Side-chain changes in a nanobody designed against a DUF433 protein

The target is a bacterial DUF433 domain-containing protein: MTSIVRIVHSDPDILGGTPVFVGTRVPIRTLLDYLETGDSLNVFLEHFPSVSREQAIAVTVISL

The starting nanobody, numbered sequentially rather than by an antibody scheme, is: QVQLQESGGGLVQAGGSLRLSCAASERISRGLAMGWFRQGPGKEREFAAAINWFDGSTYYADSVKGRFTISRDNDKNTVYLQMNSLKPDDTAVYYCAAGPLVDDDSGLEESLVIYWGQGTQVTVSS

Computed backbone of the complex, before any changes:
Amino acid sequence: MTSIVRIVHSDPDILGGTPVFVGTRVPIRTLLDYLETGDSLNVFLEHFPSVSREQAIAVTVISL
Amino acid sequence: QVQLQESGGGLVQAGGSLRLSCAASERISRGLAMGWFRQGPGKEREFAAAINWFDGSTYYADSVKGRFTISRDNDKNTVYLQMNSLKPDDTAVYYCAAGPLVDDDSGLEESLVIYWGQGTQVTVSS
Repeated sequence: MTSIVRIVHSDPDILGGTPVFVGTRVPIRTLLDYLETGDSLNVFLEHFPSVSREQAIAVTVISL
Repeated sequence: QVQLQESGGGLVQAGGSLRLSCAASERISRGLAMGWFRQGPGKEREFAAAINWFDGSTYYADSVKGRFTISRDNDKNTVYLQMNSLKPDDTAVYYCAAGPLVDDDSGLEESLVIYWGQGTQVTVSS
């Protein structure tokens, strides 16, 4: 199981410290918003190609 | 592919009003917001206003609060920007944008915008 430290990163210089996928500027909340409002993981990954499928799946496992 | 089309720009005297529209060619993901950036002559593009597509919450830059009002019509996939009490400093190209909200206070983040319009010129004369 991938730990949250390896998936999520907070840095004051990145979007004011908003939790993002490691190595990106994409908020992890954005994935959750897509899924909660009825969009698929595939749509999210198409819109935010800097996020890998493995990262997105890992967030869904530890968050949901 | 979603396309955004702005309309309503033009020339107006200081103190006047304009209403911008931005129509999306198809439904926007409900996890996104729609809104506006603007770029004045010799300036960086800056956030102006946004509305959360799902719940209708609105966000404004300090420079436009109280003068600009953003609204939406979900049935038409359209957002509107009502601009009142216009000043010469409001002269800019206004770009419609769609993307995620970063947090409750920040509105749209330019680097995360997924869809951009072509821009519409607003010119405010003294």

All structures and binding effects described here are predicted by computation, not measured.

The first design changes glycine 31 to leucine in CDR1, where the glycine backbone hydrogen-bonds to the target's Thr37. Predicted affinity is much lower. No reliable complex emerges, perhaps because leucine is too bulky for a backbone lying so near the target helix.

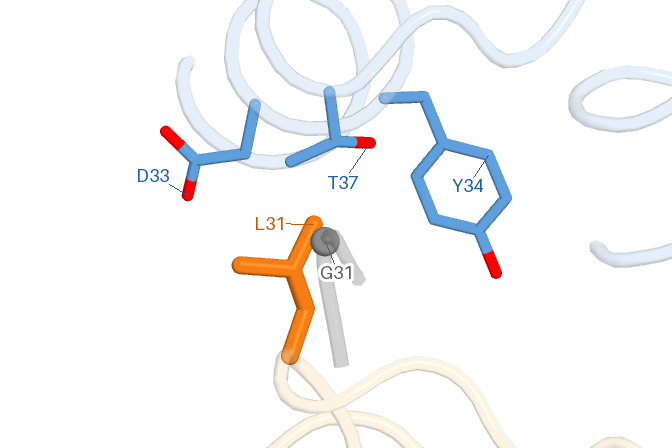
Glycine 31 to leucine beside target Asp33, Tyr34 and Thr37, with the old residue gray, the new orange and the target's residues blue. Dashes in these pictures mark polar contacts in a single prediction; the description keeps to bonds found in a majority of the models.

In CDR3, serine 111 to leucine is paired with leucine 112 to valine. Ser111 hydrogen-bonds to the target's Arg25, while Leu112 rests against Arg25, Val26 and Pro27. Predicted binding is greatly reduced, and the nanobody's placement becomes uncertain. Losing the hydroxyl or shortening the hydrophobic side chain could each be responsible.

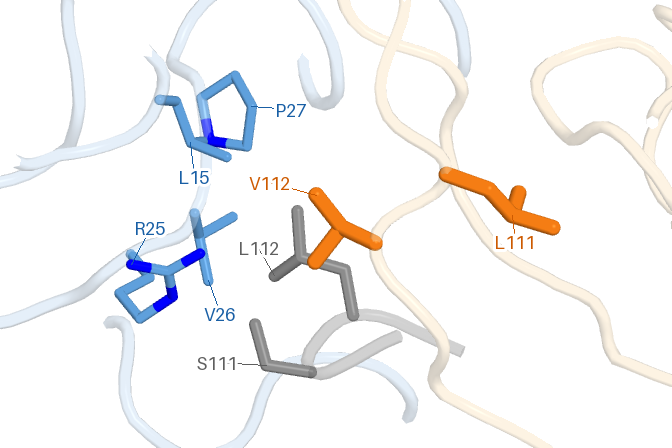
Serine 111 to leucine and leucine 112 to valine, with target Leu15, Arg25, Val26 and Pro27.

The next design combines glycine 31 to alanine, at the backbone bond to target Thr37, with isoleucine 114 to leucine, at a CDR3 contact with target His47 and Phe48. Predicted affinity is higher, and this becomes the working design. Ala31 keeps the bond and adds packing against the target's Asp33 and Tyr34, Leu114 retains both partners, and the binder's Asp104 gains a salt bridge to target Arg29. A methyl group may fill a space too small for leucine, although neither change is tested alone.

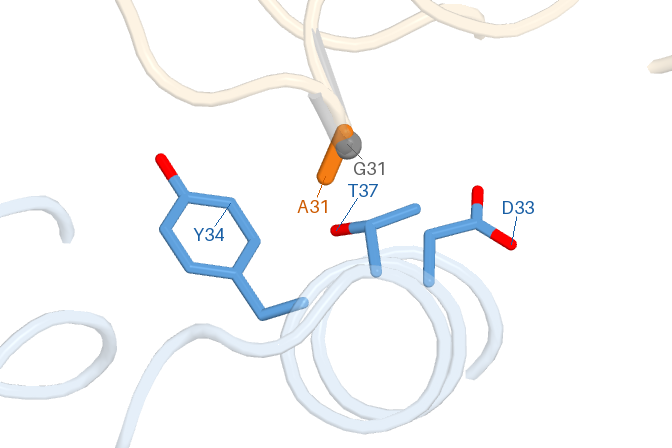
Glycine 31 to alanine, with target Asp33, Tyr34 and Thr37.

Serine 29 to leucine alters a CDR1 residue that lies against the target's Tyr34 and hydrogen-bonds to its Asp39. The change is predicted to be very harmful, leaving no dependable binding geometry. Leucine cannot donate that hydrogen bond, which may matter in this sequence context.

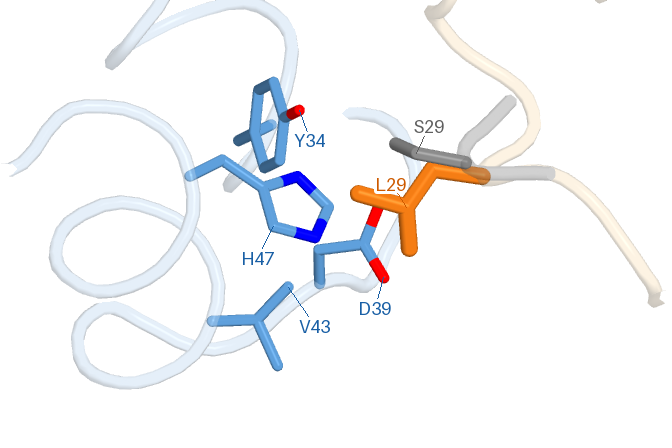
Serine 29 to leucine, laid onto the earlier pose, with target Tyr34, Asp39, Val43 and His47.

Alanine 31 to leucine is then tried with leucine 114 to aspartate. Ala31 touches target Asp33, Tyr34 and Thr37, and Leu114 touches His47 and Phe48. Predicted binding is sharply reduced. The complex is poorly defined, plausibly because leucine again crowds position 31, because a charge sits badly against the target's Phe48, or both.

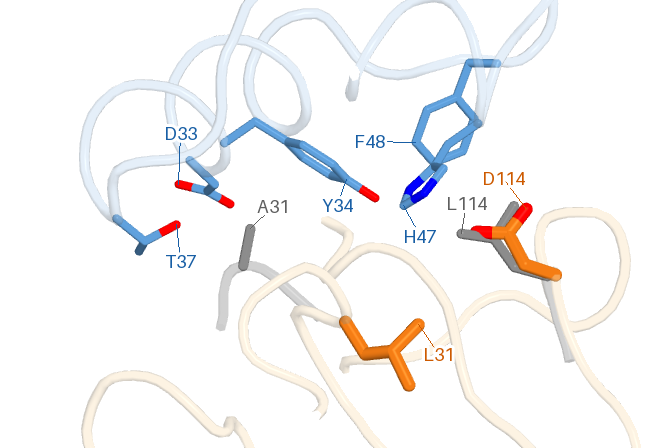
Alanine 31 to leucine and leucine 114 to aspartate, laid onto the earlier pose, with target Asp33, Tyr34, Thr37, His47 and Phe48.

Serine 29 to leucine, at the contact with target Tyr34 and Asp39, returns alongside glutamate 109 to aspartate. Glu109, in CDR3, meets the target's Leu15 and forms a salt bridge with Arg25. Predicted binding is improved, and both changes enter the working design. Leu29 packs against Tyr34 and Asp39, Asp109 preserves the glutamate's contacts, and the binder's Ser111 now also packs against Arg25. Since Leu29 alone fares badly, the aspartate appears to make the difference, perhaps by drawing the loop closer to the arginine.

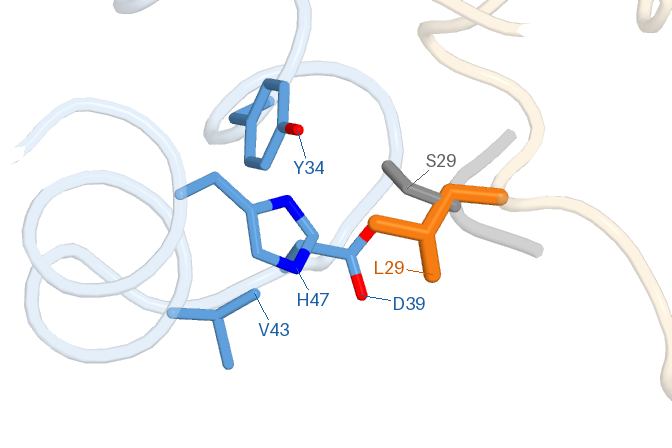
Serine 29 to leucine, with target Tyr34, Asp39, Val43 and His47.

Tryptophan 53 to serine affects a CDR2 residue with no persistent target contact. This change is predicted to be helpful and is carried forward. Ser53 makes no lasting contact either, so the contacts do not explain the gain.

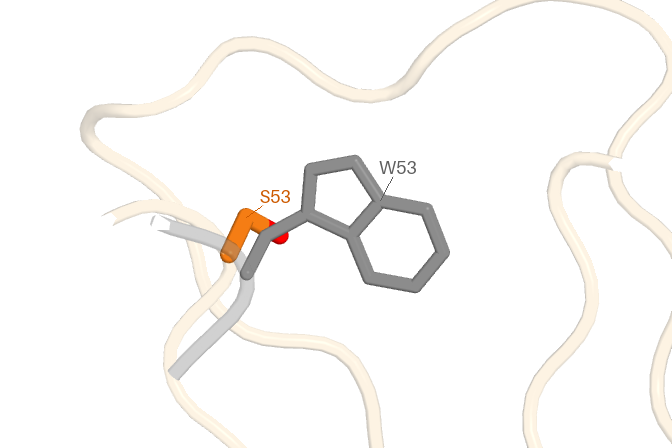
Tryptophan 53 to serine, with no target residue near enough to be drawn.

Another design makes two changes: leucine 32 to glutamine, where CDR1 leans on the target's Tyr34, and aspartate 104 to serine, at the salt bridge to target Arg29. Predicted affinity is far lower, with no credible arrangement of the two proteins. A hydrophobic contact turns polar and a charge pair disappears, and either might account for the loss.

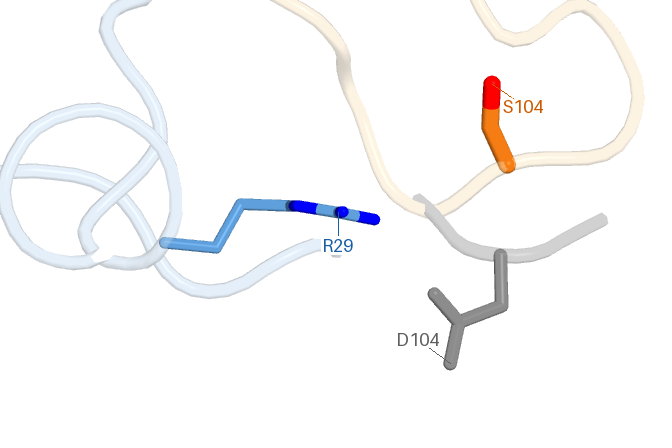
Aspartate 104 to serine, laid onto the earlier pose, with target Arg29.

Leucine 114 to phenylalanine comes with tyrosine 115 to asparagine. Leu114 sits against the target's His47 and Phe48, whereas Tyr115, initially hydrogen-bonded to His47, now only grazes it. The pair is predicted to be very harmful. No trustworthy pose is found; the rigid ring may fit poorly at 114, or Tyr115 may support the loop.

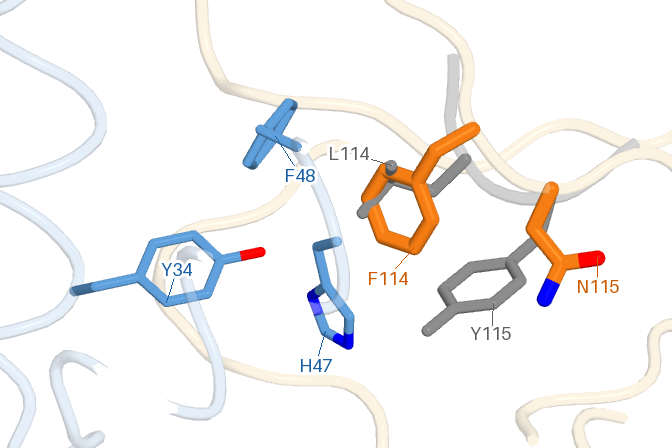
Leucine 114 to phenylalanine and tyrosine 115 to asparagine, with target Tyr34, His47 and Phe48.

Arginine 30 to threonine and tyrosine 115 to histidine replace, respectively, a CDR1 contact with target Thr37 and the faint contact with His47. Predicted binding is greatly reduced, and the docking is unresolved. Threonine's branching may constrain CDR1, but the loss of Tyr115 is an equally possible cause.

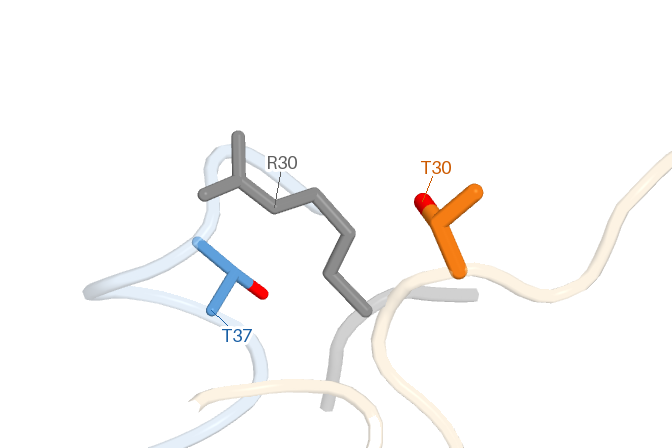
Arginine 30 to threonine, laid onto the earlier pose, with target Thr37.

Aspartate 109 to glutamate restores the original residue beside the target's Leu15 and Arg25. With this single change, predicted affinity is much lower. Glu109 keeps the Leu15 contact and the salt bridge, but the binder's Ser111 no longer packs against Arg25. Charge alone is therefore insufficient, and one extra methylene seems to disturb the fit around the arginine.

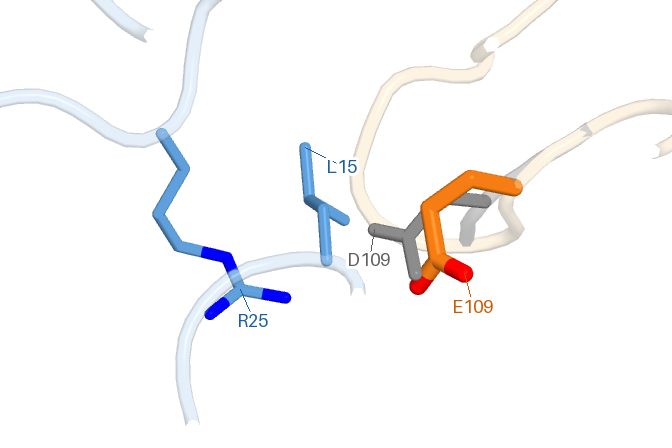
Aspartate 109 to glutamate, with target Leu15 and Arg25.

Leucine 29 to methionine is combined with arginine 30 to glycine. Leu29 contacts target Tyr34 and Asp39, and Arg30 contacts Thr37. Predicted binding is essentially unchanged, so the working design stays as it is. Met29 keeps the leucine's partners and reaches the target's Val43 and His47, while Gly30 hardly meets Thr37. The gain and loss may cancel, or both may matter little.

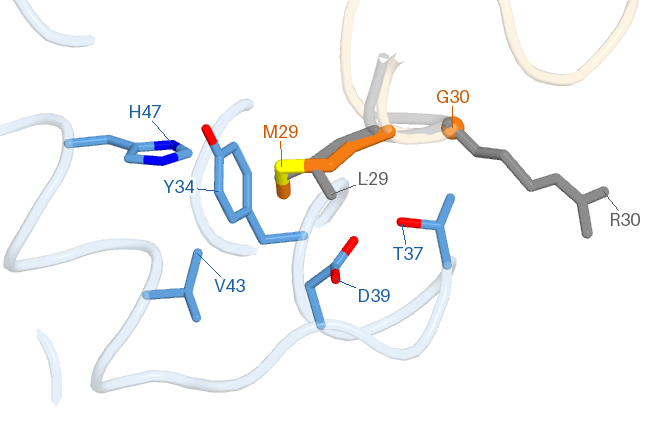
Leucine 29 to methionine and arginine 30 to glycine, with target Tyr34, Thr37, Asp39, Val43 and His47.

Leucine 29 to histidine, next to target Tyr34 and Asp39, accompanies aspartate 109 to tryptophan, next to Leu15 and Arg25. Together they are predicted to be very harmful, and no convincing complex forms. Tryptophan removes the salt bridge and adds bulk where even glutamate is disfavored, though the histidine may also contribute.

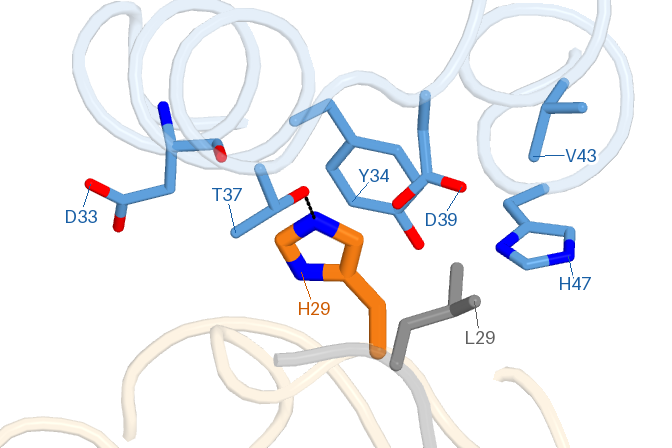
Leucine 29 to histidine, with target Asp33, Tyr34, Thr37, Asp39, Val43 and His47.

Valine 102 to isoleucine enlarges a CDR3 residue touching the target's Leu15 and Thr18, and aspartate 109 to glutamate again lengthens the partner of Leu15 and Arg25. Predicted affinity is far lower. The nanobody shifts, neither new residue holds a stable contact, and Ser111 loses its packing on Arg25. Glu109 alone keeps its contacts, so the larger Ile102 probably contributes to the displacement.

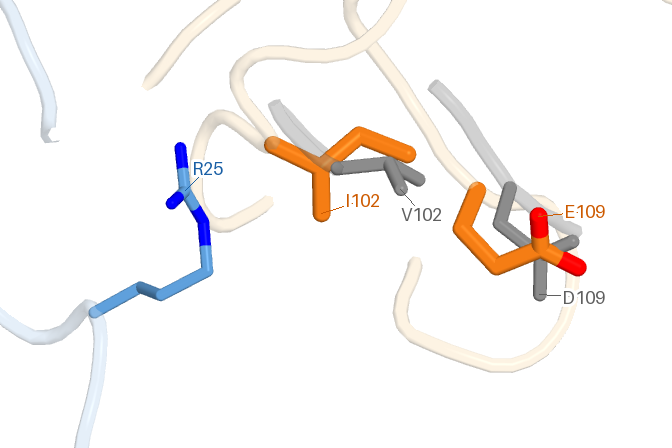
Valine 102 to isoleucine and aspartate 109 to glutamate, with the old binder laid onto the new pose and target Arg25 drawn.

Leucine 32 to tyrosine, at the contact with target Tyr34, is joined by tyrosine 115 to arginine, at the edge of His47. Predicted binding is severely reduced, and the pose cannot be placed with confidence. A larger ring may crowd the target's Tyr34, but the effect cannot be separated from that of Arg115.

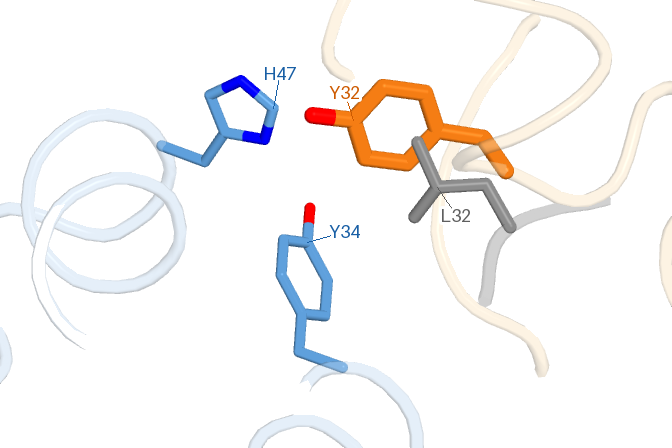
Leucine 32 to tyrosine, laid onto the earlier pose, with target Tyr34 and His47.

Leucine 114 to valine and tyrosine 115 to threonine shrink the residue against target His47 and Phe48 and its neighbor brushing His47. Predicted affinity is lower. Val114 retains both partners, but Thr115 has no consistent contact, and the binder's Asp104 loses its salt bridge to target Arg29. The smaller side chains may let CDR3 settle differently.

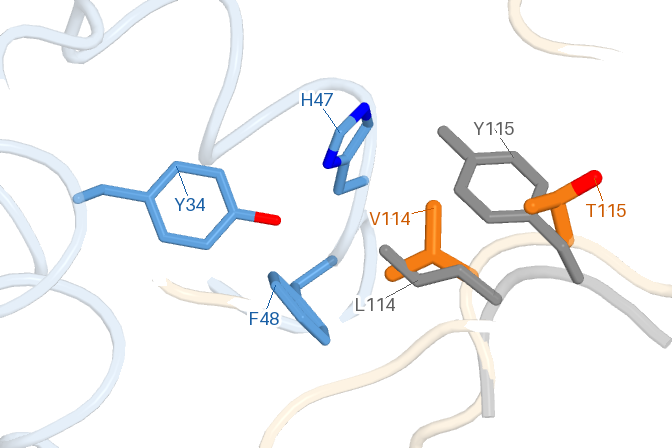
Leucine 114 to valine and tyrosine 115 to threonine, with target Tyr34, His47 and Phe48.

The best design carries serine 29 to leucine, glycine 31 to alanine, tryptophan 53 to serine, glutamate 109 to aspartate and isoleucine 114 to leucine. Its interface is modelled with confidence, and its predicted affinity is much higher than that of the starting nanobody.

Its sequence is: QVQLQESGGGLVQAGGSLRLSCAASERILRALAMGWFRQGPGKEREFAAAINSFDGSTYYADSVKGRFTISRDNDKNTVYLQMNSLKPDDTAVYYCAAGPLVDDDSGLDESLVLYWGQGTQVTVSS

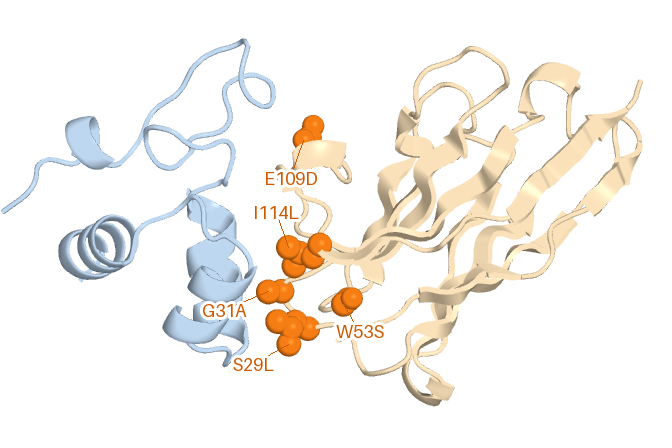
The whole final complex, with the target pale blue, the binder pale orange and side chains that differ from the start as orange spheres.

Against the target helix bearing Asp33, Tyr34 and Thr37, the predictions favor a small residue at binder position 31, ideally alanine, with Leu32 on Tyr34 and Phe54 on Thr37. Position 29 accepts leucine, or methionine alongside Gly30, but only designs with Asp109 show this tolerance.

In CDR3, the predictions favor acidic partners for two target arginines. The clearest preference is for the short Asp109 at Arg25, supported by Ser111, while Asp104 pairs with Arg29 and the Asp103 backbone hydrogen-bonds to it. Modest nonpolar residues complete the interface: Pro100 on target Thr30 and Phe48, Val102 on Leu15 and Thr18, Leu112 on Val26 and Pro27, and Leu114 on His47 and Phe48. Away from the contacts, serine is preferred to tryptophan at binder position 53.

The predictions argue most directly against leucine at binder position 31 and glutamate at 109 alongside Leu29. They also discourage enlarging Val102, placing a charge or ring at 114, and replacing Leu32 or Tyr115, although that evidence comes entirely from paired changes.